# Nanobody variants against UPF0235 protein Lisr_2582

The target is UPF0235 protein Lisr_2582 from Legionellales.

Target sequence: MSSQADNDWYKILTDGIELFLYIKPGSKKNEIIGLHAGKLKIKVNSPPQEGKANKVLIKFLSSKCNIPRSRFILRKGENSRIKTLFIHCEPRQIFSALKKDLLNL

Starting nanobody, numbered sequentially rather than by an antibody scheme: EVQLVESGGGLVQAGGSLRLFCAASGFTLRNSIMAWLRQAPGKRREWVALITSVGITDYADSVKDRFTISRDNAKNTVSLQMNSLKPEDTAIYFCARPYNRDNVLWGQGTQVTVSS

Predicted complex (target, then binder):
């Protein structure tokens, strides 16, 4: 790995935060892995079938962050492993929820 | 080469203050989330504070209102101001840059000892 850019995986907006994700389906559990090519890599316990990973992903993050699913908007990548997910929230909620996964705690 | 080096640790009496510094080399802190963690003898390493690239901060409940994390992008440093220190704050303090579960960049740590 030759370079790292932490803020490539998120963008702060006035009404929330955009996350730039790399999703790996077919895992035996839902798990935030960390940064991969400047995106937040998440393994999801979902068949690789179209559409199923998105529902599992949003349910997982909603529970992890304690933010209602209705606040999550998939903006790009519905049928792609690379996704842009918007969350109507105070951005600190996301960083607070993810800190242990990013720090391997 | 990419490194984090902590400094500012030492022995202090309960109720006292210390300021820790973390100097980064080989990369710029400007775009990084940075964190402080600590490890007391016989305990697991625990998170203390974080600061995002845009200045959003968060703290462990045990240190909230006593510790302040800050960043100085011009000096490429992160600091931790520790006030009202207690014996339970005794630990090795580590600066960290998260990357992924297998590649968190750690400093070597600086010892803080708070005597009763």
């Amino acid at each position: 790995m030759s370079s790292q850019a932490d803020n490539d995986w998120y963008k702060i907006l006035t009404d929330g935060i955009e996350l730039f994700l790399y999703i790996k389906p077919g895992s035996k559990k839902n798990e935030i892995i960390g940064l991969h090519a400047g995106k937040l890599k998440i393994k999801v316990n979902s068949p690789p079938q179209e559409g199923k990973a998105n529902k599992v992903l949003i349910k997982f993050l909603s529970s992890k962050c304690n933010i209602p699913r209705s606040r999550f908007i998939l903006r790009k990548g519905e049928n792609s492993r690379i996704k842009t997910l918007f969350i109507h929230c105070e951005p600190r909620q996301i960083f607070s929820a993810l800190k242990k996964d990013l720090l391997n705690l | 080469e990419v490194q984090l080096v902590e400094s500012g640790g030492g022995l202090v009496q309960a109720g006292g203050s210390l300021r820790l510094f973390c100097a980064a080399s080989g990369f710029t802190l400007r775009n990084s989330i940075m964190a402080w963690l600590r490890q007391a003898p016989g305990k697991r390493r625990e998170w203390v504070a974080l600061i995002t690239s845009v200045g959003i901060t968060d703290y462990a409940d045990s240190v909230k209102d006593r510790f302040t994390i800050s960043r100085d992008n011009a000096k490429n440093t992160v600091s931790l101001q520790m006030n009202s220190l207690k014996p339970e704050d005794t630990a090795i303090y580590f600066c960290a840059r998260p990357y992924n579960r297998d590649n968190v960049l750690w400093g070597q740590g600086t010892q803080v000892t708070v005597s009763s």

All structures and binding effects described here are computed, and none is measured.

## The CDR loops around target N7 and F95

The first variant changes N to M at position 31 and S to L at position 53. Binder N31 rests against target N7, and binder S53 hydrogen-bonds to target Y10. The predicted grip loosens greatly, and the starting design remains the running best. No reliable pose emerges. Two larger hydrophobic side chains may crowd this patch, but their effects cannot be separated.

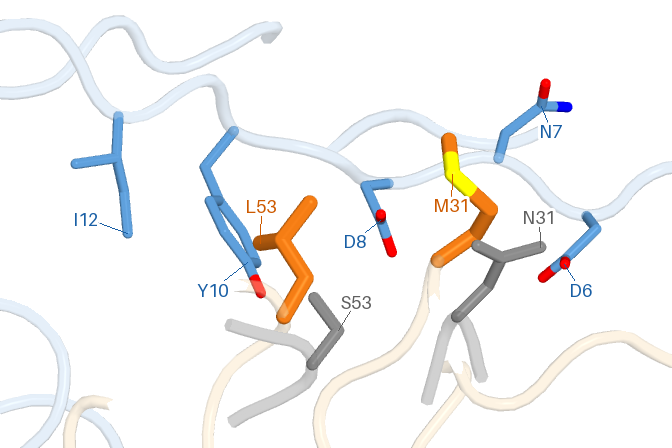
N to M at position 31 and S to L at position 53 near target N7 and Y10, with old side chains gray, new ones orange and target residues blue. Throughout, dashed lines are the polar contacts of just the one model drawn; the text follows the consensus of the predictions, so the two can differ.

The next variant changes T to A at position 52, which contacts target F95, and Y to A at position 99, whose backbone bonds to that of target L35. It is predicted to bind more tightly and becomes the running best. The pose shifts: binder A52 still meets F95, while A99 only grazes L35. Several other contacts disappear, so the contacts do not explain the gain.

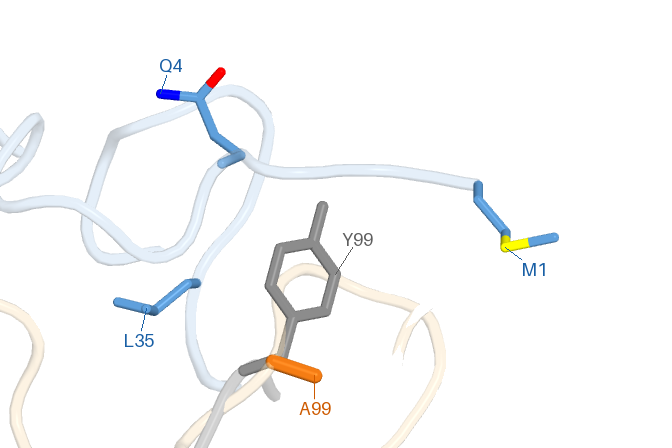
Y to A at position 99, with target M1, Q4 and L35.

N to L at position 31 is paired with D to Q at position 58. Binder N31 now just brushes target N7 and Y10, while D58 forms salt bridges with target R92 and K99 and a hydrogen bond to S96. Predicted binding falls, and the pair is dropped. In a shifted pose, binder L31 lies against N7, and Q58 contacts S96 and bonds to the R92 backbone. Losing the salt bridges may contribute in this background.

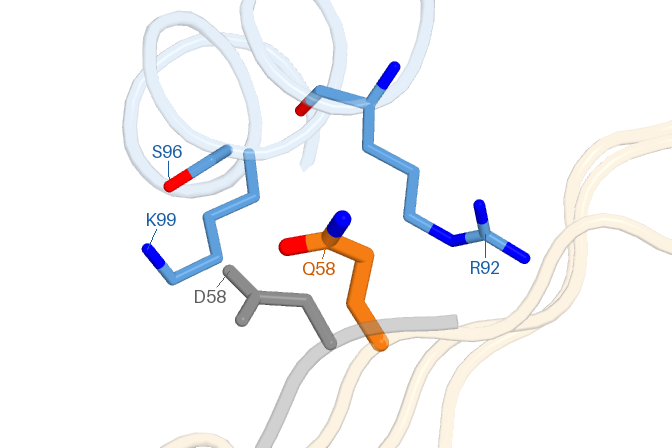
D to Q at position 58, with target R92, S96 and K99.

## CDR3 and the target strand at L35

Four changes come together: S to L at position 32, I to L at 33, N to P at 100 and D to G at 102. Binder I33 touches target W9, Y10 and F95, N100 grazes target L35, and the other two have no steady partner. The modelled complex is more stable, and all four are carried forward. Binder L32 reaches target D6 and N7, L33 retains F95, and P100 makes only light contact. The backbone of binder G102 bonds to target N104 and the L35 backbone. Glycine's flexibility plausibly permits this, although no change is isolated.

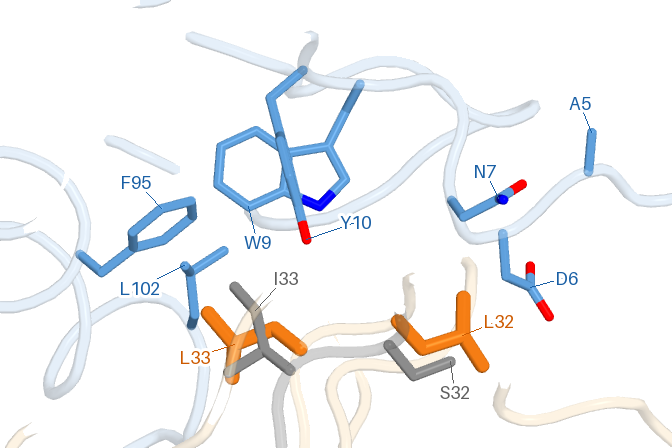
I to L at position 33 and S to L at position 32, with target D6, N7, W9, Y10 and F95.

Next come S to A at position 53 and R to E at position 101. Binder S53 lies against target Y10 and bonds to it through the backbone, while R101 pairs its backbone with target L35. Predicted binding improves, giving a new running best. Binder E101 keeps that pairing and adds a hydrogen bond to target H36, a possible source of the gain. Binder A53 only skims target I12, and the Y10 bond passes to binder A52.

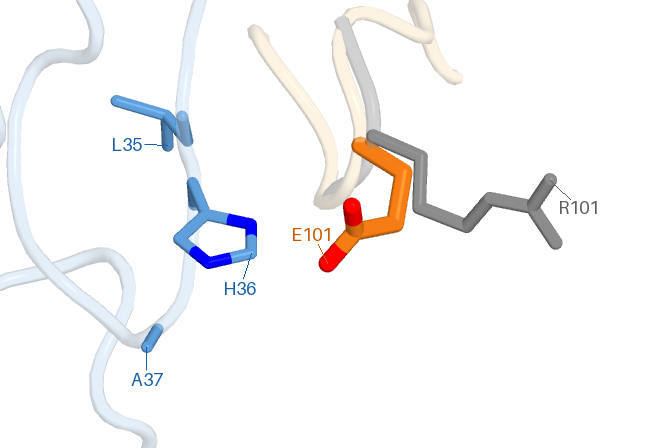
R to E at position 101, with target L35, H36 and A37.

Another variant changes T to S at position 28, A to T at 52, R to V at 97 and A to G at 99. Binder A52 contacts target F95 and bonds to Y10, R97 brushes target D6 and L103, A99 brushes target L35, and T28 has no steady contact. This variant underperforms the running best in the prediction and is set aside. Binder T52 keeps F95, but the Y10 bond moves to A53, and binder N31 and E101 lose backbone bonds to target Y10 and L35. Small disturbances across the loops may add up.

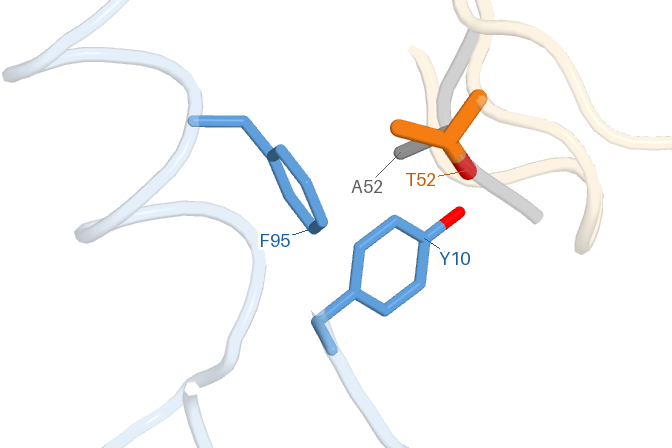
A to T at position 52, with target Y10 and F95.

## The target helix from P91 to L103

The following changes are L to V at position 32, A to K at 35, T to D at 57 and D to Y at 58. Binder L32 meets target N7, A35 meets target L103, T57 grazes target R92, and D58 contacts R92 and bonds to S96. The predicted grip loosens sharply, and none is kept. The pose moves, with binder K35 bonding to the backbone of target L102, L103 and L105, and Y58 lying on target F95 and K99. Binder V32 makes only glancing contacts and D57 no steady ones. Burying lysine at a hydrophobic site may cost more than its bonds repay.

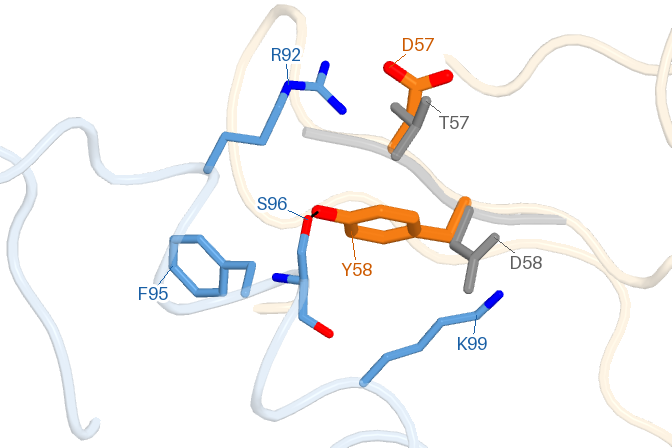
D to Y at position 58 and T to D at position 57, with the old binder laid onto the new pose beside target R92, F95, S96 and K99.

T to I at position 28 accompanies I to L at 56, T to A at 57 and G to P at 102. Binder I56 spans target I12, P91, R92 and F95, and G102 bonds to target L35 and N104. Binder T57 grazes R92, and T28 has no steady partner. Predicted binding is weaker, so the running best stands. In a shifted pose, binder L56 keeps only P91 and R92, although A57 gains a backbone bond to R92. Binder P102 loses its contacts, consistent with proline lacking a backbone NH and restricting the loop.

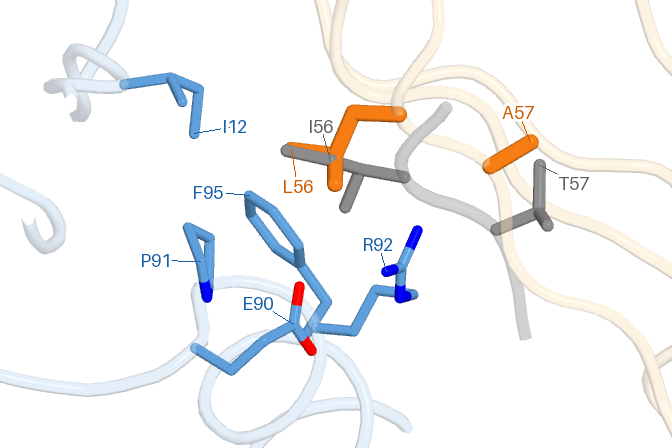
I to L at position 56 and T to A at position 57, with target I12, P91, R92 and F95.

## CDR1 and CDR2 at the target's N-terminal segment

L to Y at position 32 is combined with T to I at position 57. Binder L32 rests on target N7, and T57 lightly touches target R92. The change reduces predicted binding and is discarded. Binder I57 remains marginal, while Y32 only brushes target D6, and binder N31 and A52 lose their bonds to target Y10. The aromatic ring may fit here less well than leucine.

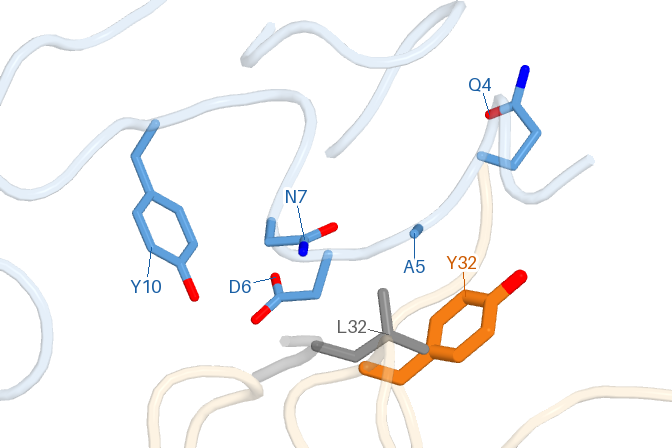
L to Y at position 32, with target D6, N7 and Y10.

The next variant changes N to G at position 31, V to L at 54 and N to G at 103. The backbone of binder N31 bonds to target Y10, V54 has no steady contact, and N103 grazes target N104. The modelled complex is more stable, and this becomes the running best. Binder G31 bonds to both target N7 and Y10, L54 reaches target I12, and G103 stays peripheral. Binder P100 gains a backbone bond with target A37, while E101 loses its bond with L35. Closer backbone approach and added hydrophobic contact may both help.

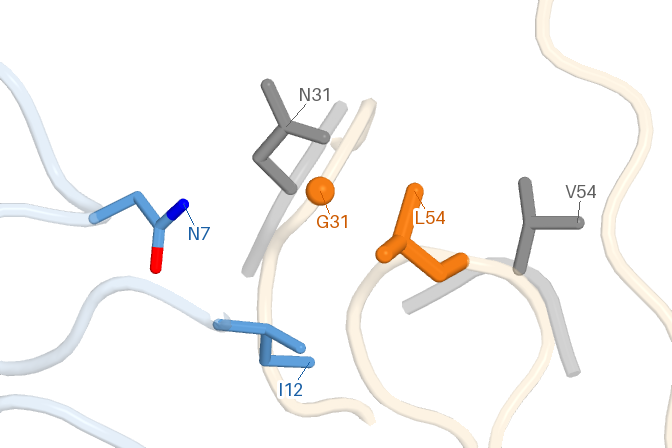
N to G at position 31 and V to L at position 54, with target N7 and I12.

G to L at position 31 comes with L to V at 50, L to I at 54 and D to G at 58. Binder G31 bonds to target N7 and Y10, L50 covers target F95 and K99, L54 meets target I12, and D58 meets target R92. A large loss of binding is predicted, and the set is rejected. The pose shifts, and binder L31 keeps only the Y10 bond. Binder V50 and I54 scarcely reach K99 and I12, and G58 has no steady contact. The β-branched replacements may lack leucine's reach.

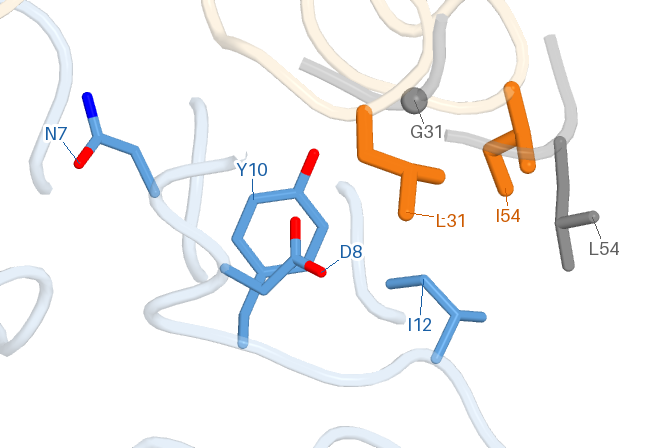
G to L at position 31 and L to I at position 54, with target N7, Y10 and I12.

## The target helix and the L35–G38 segment

A further variant changes A to Y at position 35, D to M at 58, R to K at 97 and G to H at 103. Binder A35 contacts target L103 and D58 target R92. Binder R97 brushes target D6 and L103, and G103 brushes target L102 and N104. It underperforms the running best in the model and is not kept. Binder Y35 adds target K99, M58 adds target S96, and K97 forms a salt bridge with D6, while H103 stays marginal. However, binder L50 loses K99 and P100 loses its bond with target A37. Tyrosine may be displacing its neighbours.

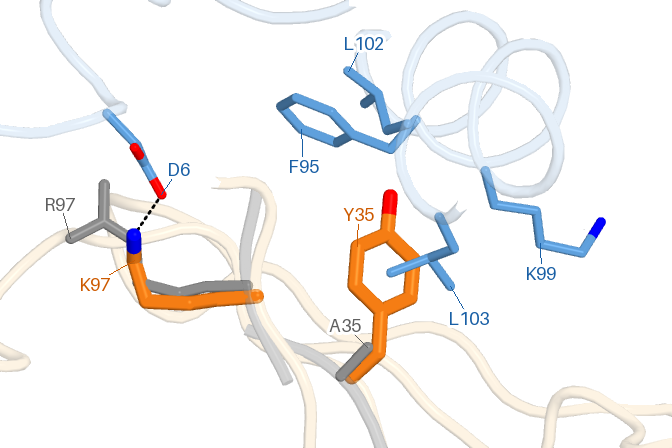
A to Y at position 35 and R to K at position 97, with target D6, K99 and L103.

I to R at position 56 is paired with G to S at position 102. Binder I56 sits among target I12, P91, R92 and F95, and G102 pairs its backbone with target L35. The predicted grip loosens drastically, and both are dropped. The model finds no dependable arrangement. Arginine would bring positive charge into a largely hydrophobic site beside R92, but the serine may also be responsible.

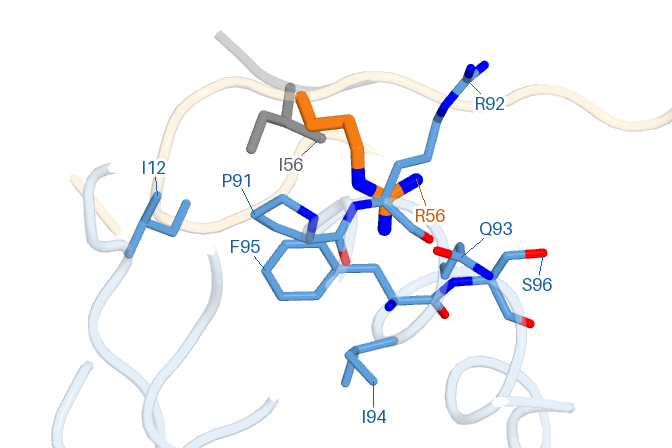
I to R at position 56, with the variant laid onto the earlier design's pose beside target I12, P91, R92 and F95.

G to S at position 102 recurs with A to V at 53 and P to I at 100. Binder A53 touches and bonds to target Y10, while the backbones of P100 and G102 pair with target A37 and G38 and with L35, respectively. This variant is predicted to bind far less tightly and is discarded. Binder V53 contacts target Y10 and I12 without the bond, I100 only skims L35, and S102 has no steady partner. Proline and glycine probably shape CDR3 for backbone pairing.

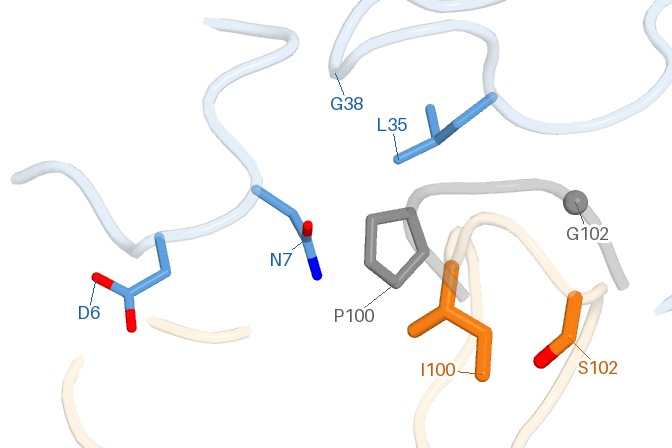
P to I at position 100 and G to S at position 102, with target L35 and G38.

L to Q at position 54 and D to G at position 58 replace binder residues that contact target I12 and R92, respectively. Predicted binding is essentially unaffected, and the running best is retained. Binder Q54 still lies against I12, while G58 has no steady contact. Position 54 may need reach more than hydrophobicity, and D58 appears dispensable here. That points to the other changes in the earlier G58 variant as the source of its loss.

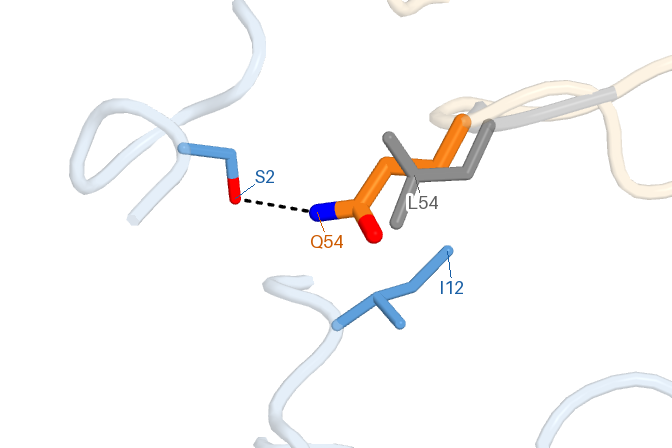
L to Q at position 54, with target S2 and I12.

Next, A to G at position 52 accompanies P to Q at position 98. Binder A52 contacts target F95, and P98 contacts target L35 and L102. The modelled complex is less stable, so neither is adopted. Binder G52 only grazes target Y10 and F95. Binder Q98 keeps the proline's partners and adds a hydrogen bond to target W9, but P100 loses its bonds with target A37 and G38. A less rigid CDR3 and the missing methyl group could each contribute.

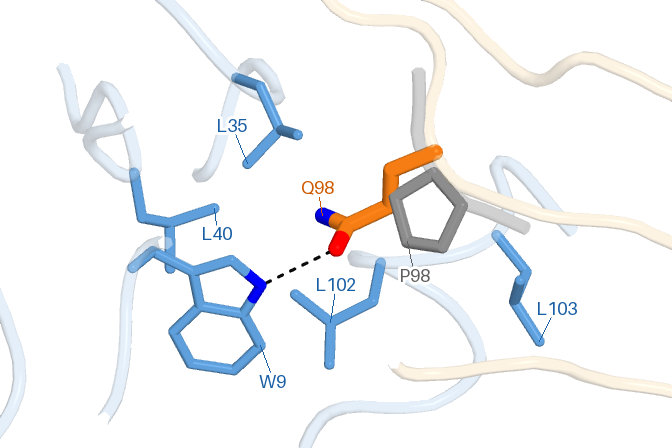
P to Q at position 98, with target W9, L35 and L102.

## Outer positions of CDR1 and CDR2

L to I at position 29 and G to D at position 55 alter binder residues without steady target contacts. No appreciable change in binding is predicted, and the running best stays. Neither new residue engages the target, which probably explains the tolerance.

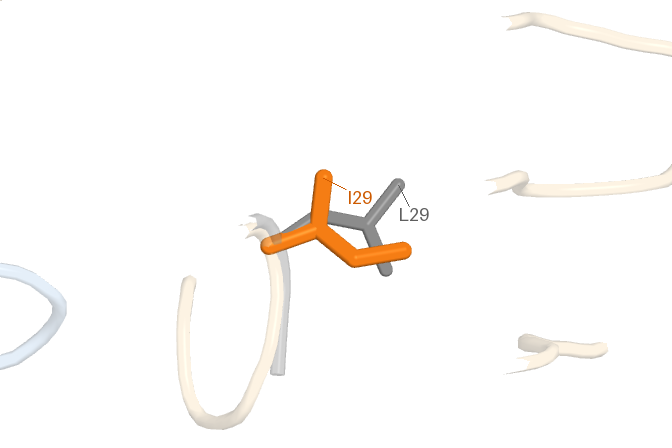
L to I at position 29, with no target residue close enough to be drawn.

## What the predictions favor

The overall best is the variant that introduced G31, L54 and G103. It also carries L32, L33, A52, A53, A99, P100, E101 and G102 from earlier variants. It is predicted to bind far better than the starting design, with a confidently modelled interface.

Final sequence: EVQLVESGGGLVQAGGSLRLFCAASGFTLRGLLMAWLRQAPGKRREWVALIAALGITDYADSVKDRFTISRDNAKNTVSLQMNSLKPEDTAIYFCARPAPEGGVLWGQGTQVTVSS

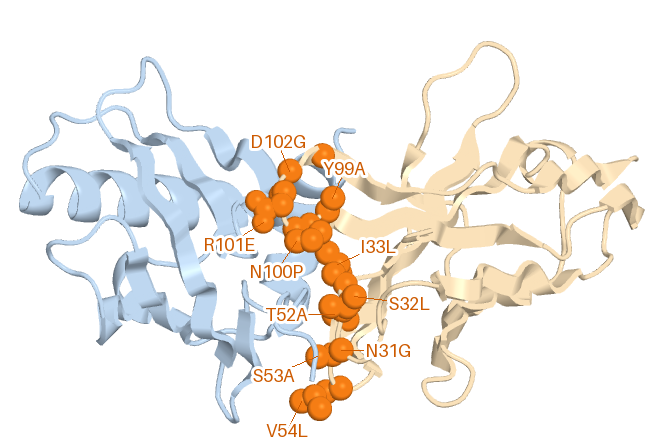
The whole final complex, with the target pale blue, the binder pale orange and side chains that differ from the start as orange spheres.

Along the target helix, the predictions favor hydrophobic cover. Binder L33, L50, A52 and I56 surround target F95, W47 and L50 meet target K99, and A35 and V104 meet target L103. Isoleucine at 56 also reaches target I12, P91 and R92.

At target N7 and Y10, they favor small residues that let the backbone approach, namely binder G31 and A53, with leucine at 32. Position 54 suits a side chain long enough to reach target I12, either leucine or glutamine.

In CDR3, they favor proline at 98 against target L35 and L102, with binder P100, E101 and G102 hydrogen-bonding to the target backbone at L35, A37 and G38.

Binder positions 29, 55 and, in the final background, 58 appear tolerant. The changes to avoid are bulk at 31, 35 or 53, shorter side chains at 50 or 52, arginine at 56, and replacement of P98, P100 or G102. Each was tested alongside other changes, so these individual assignments remain inferences.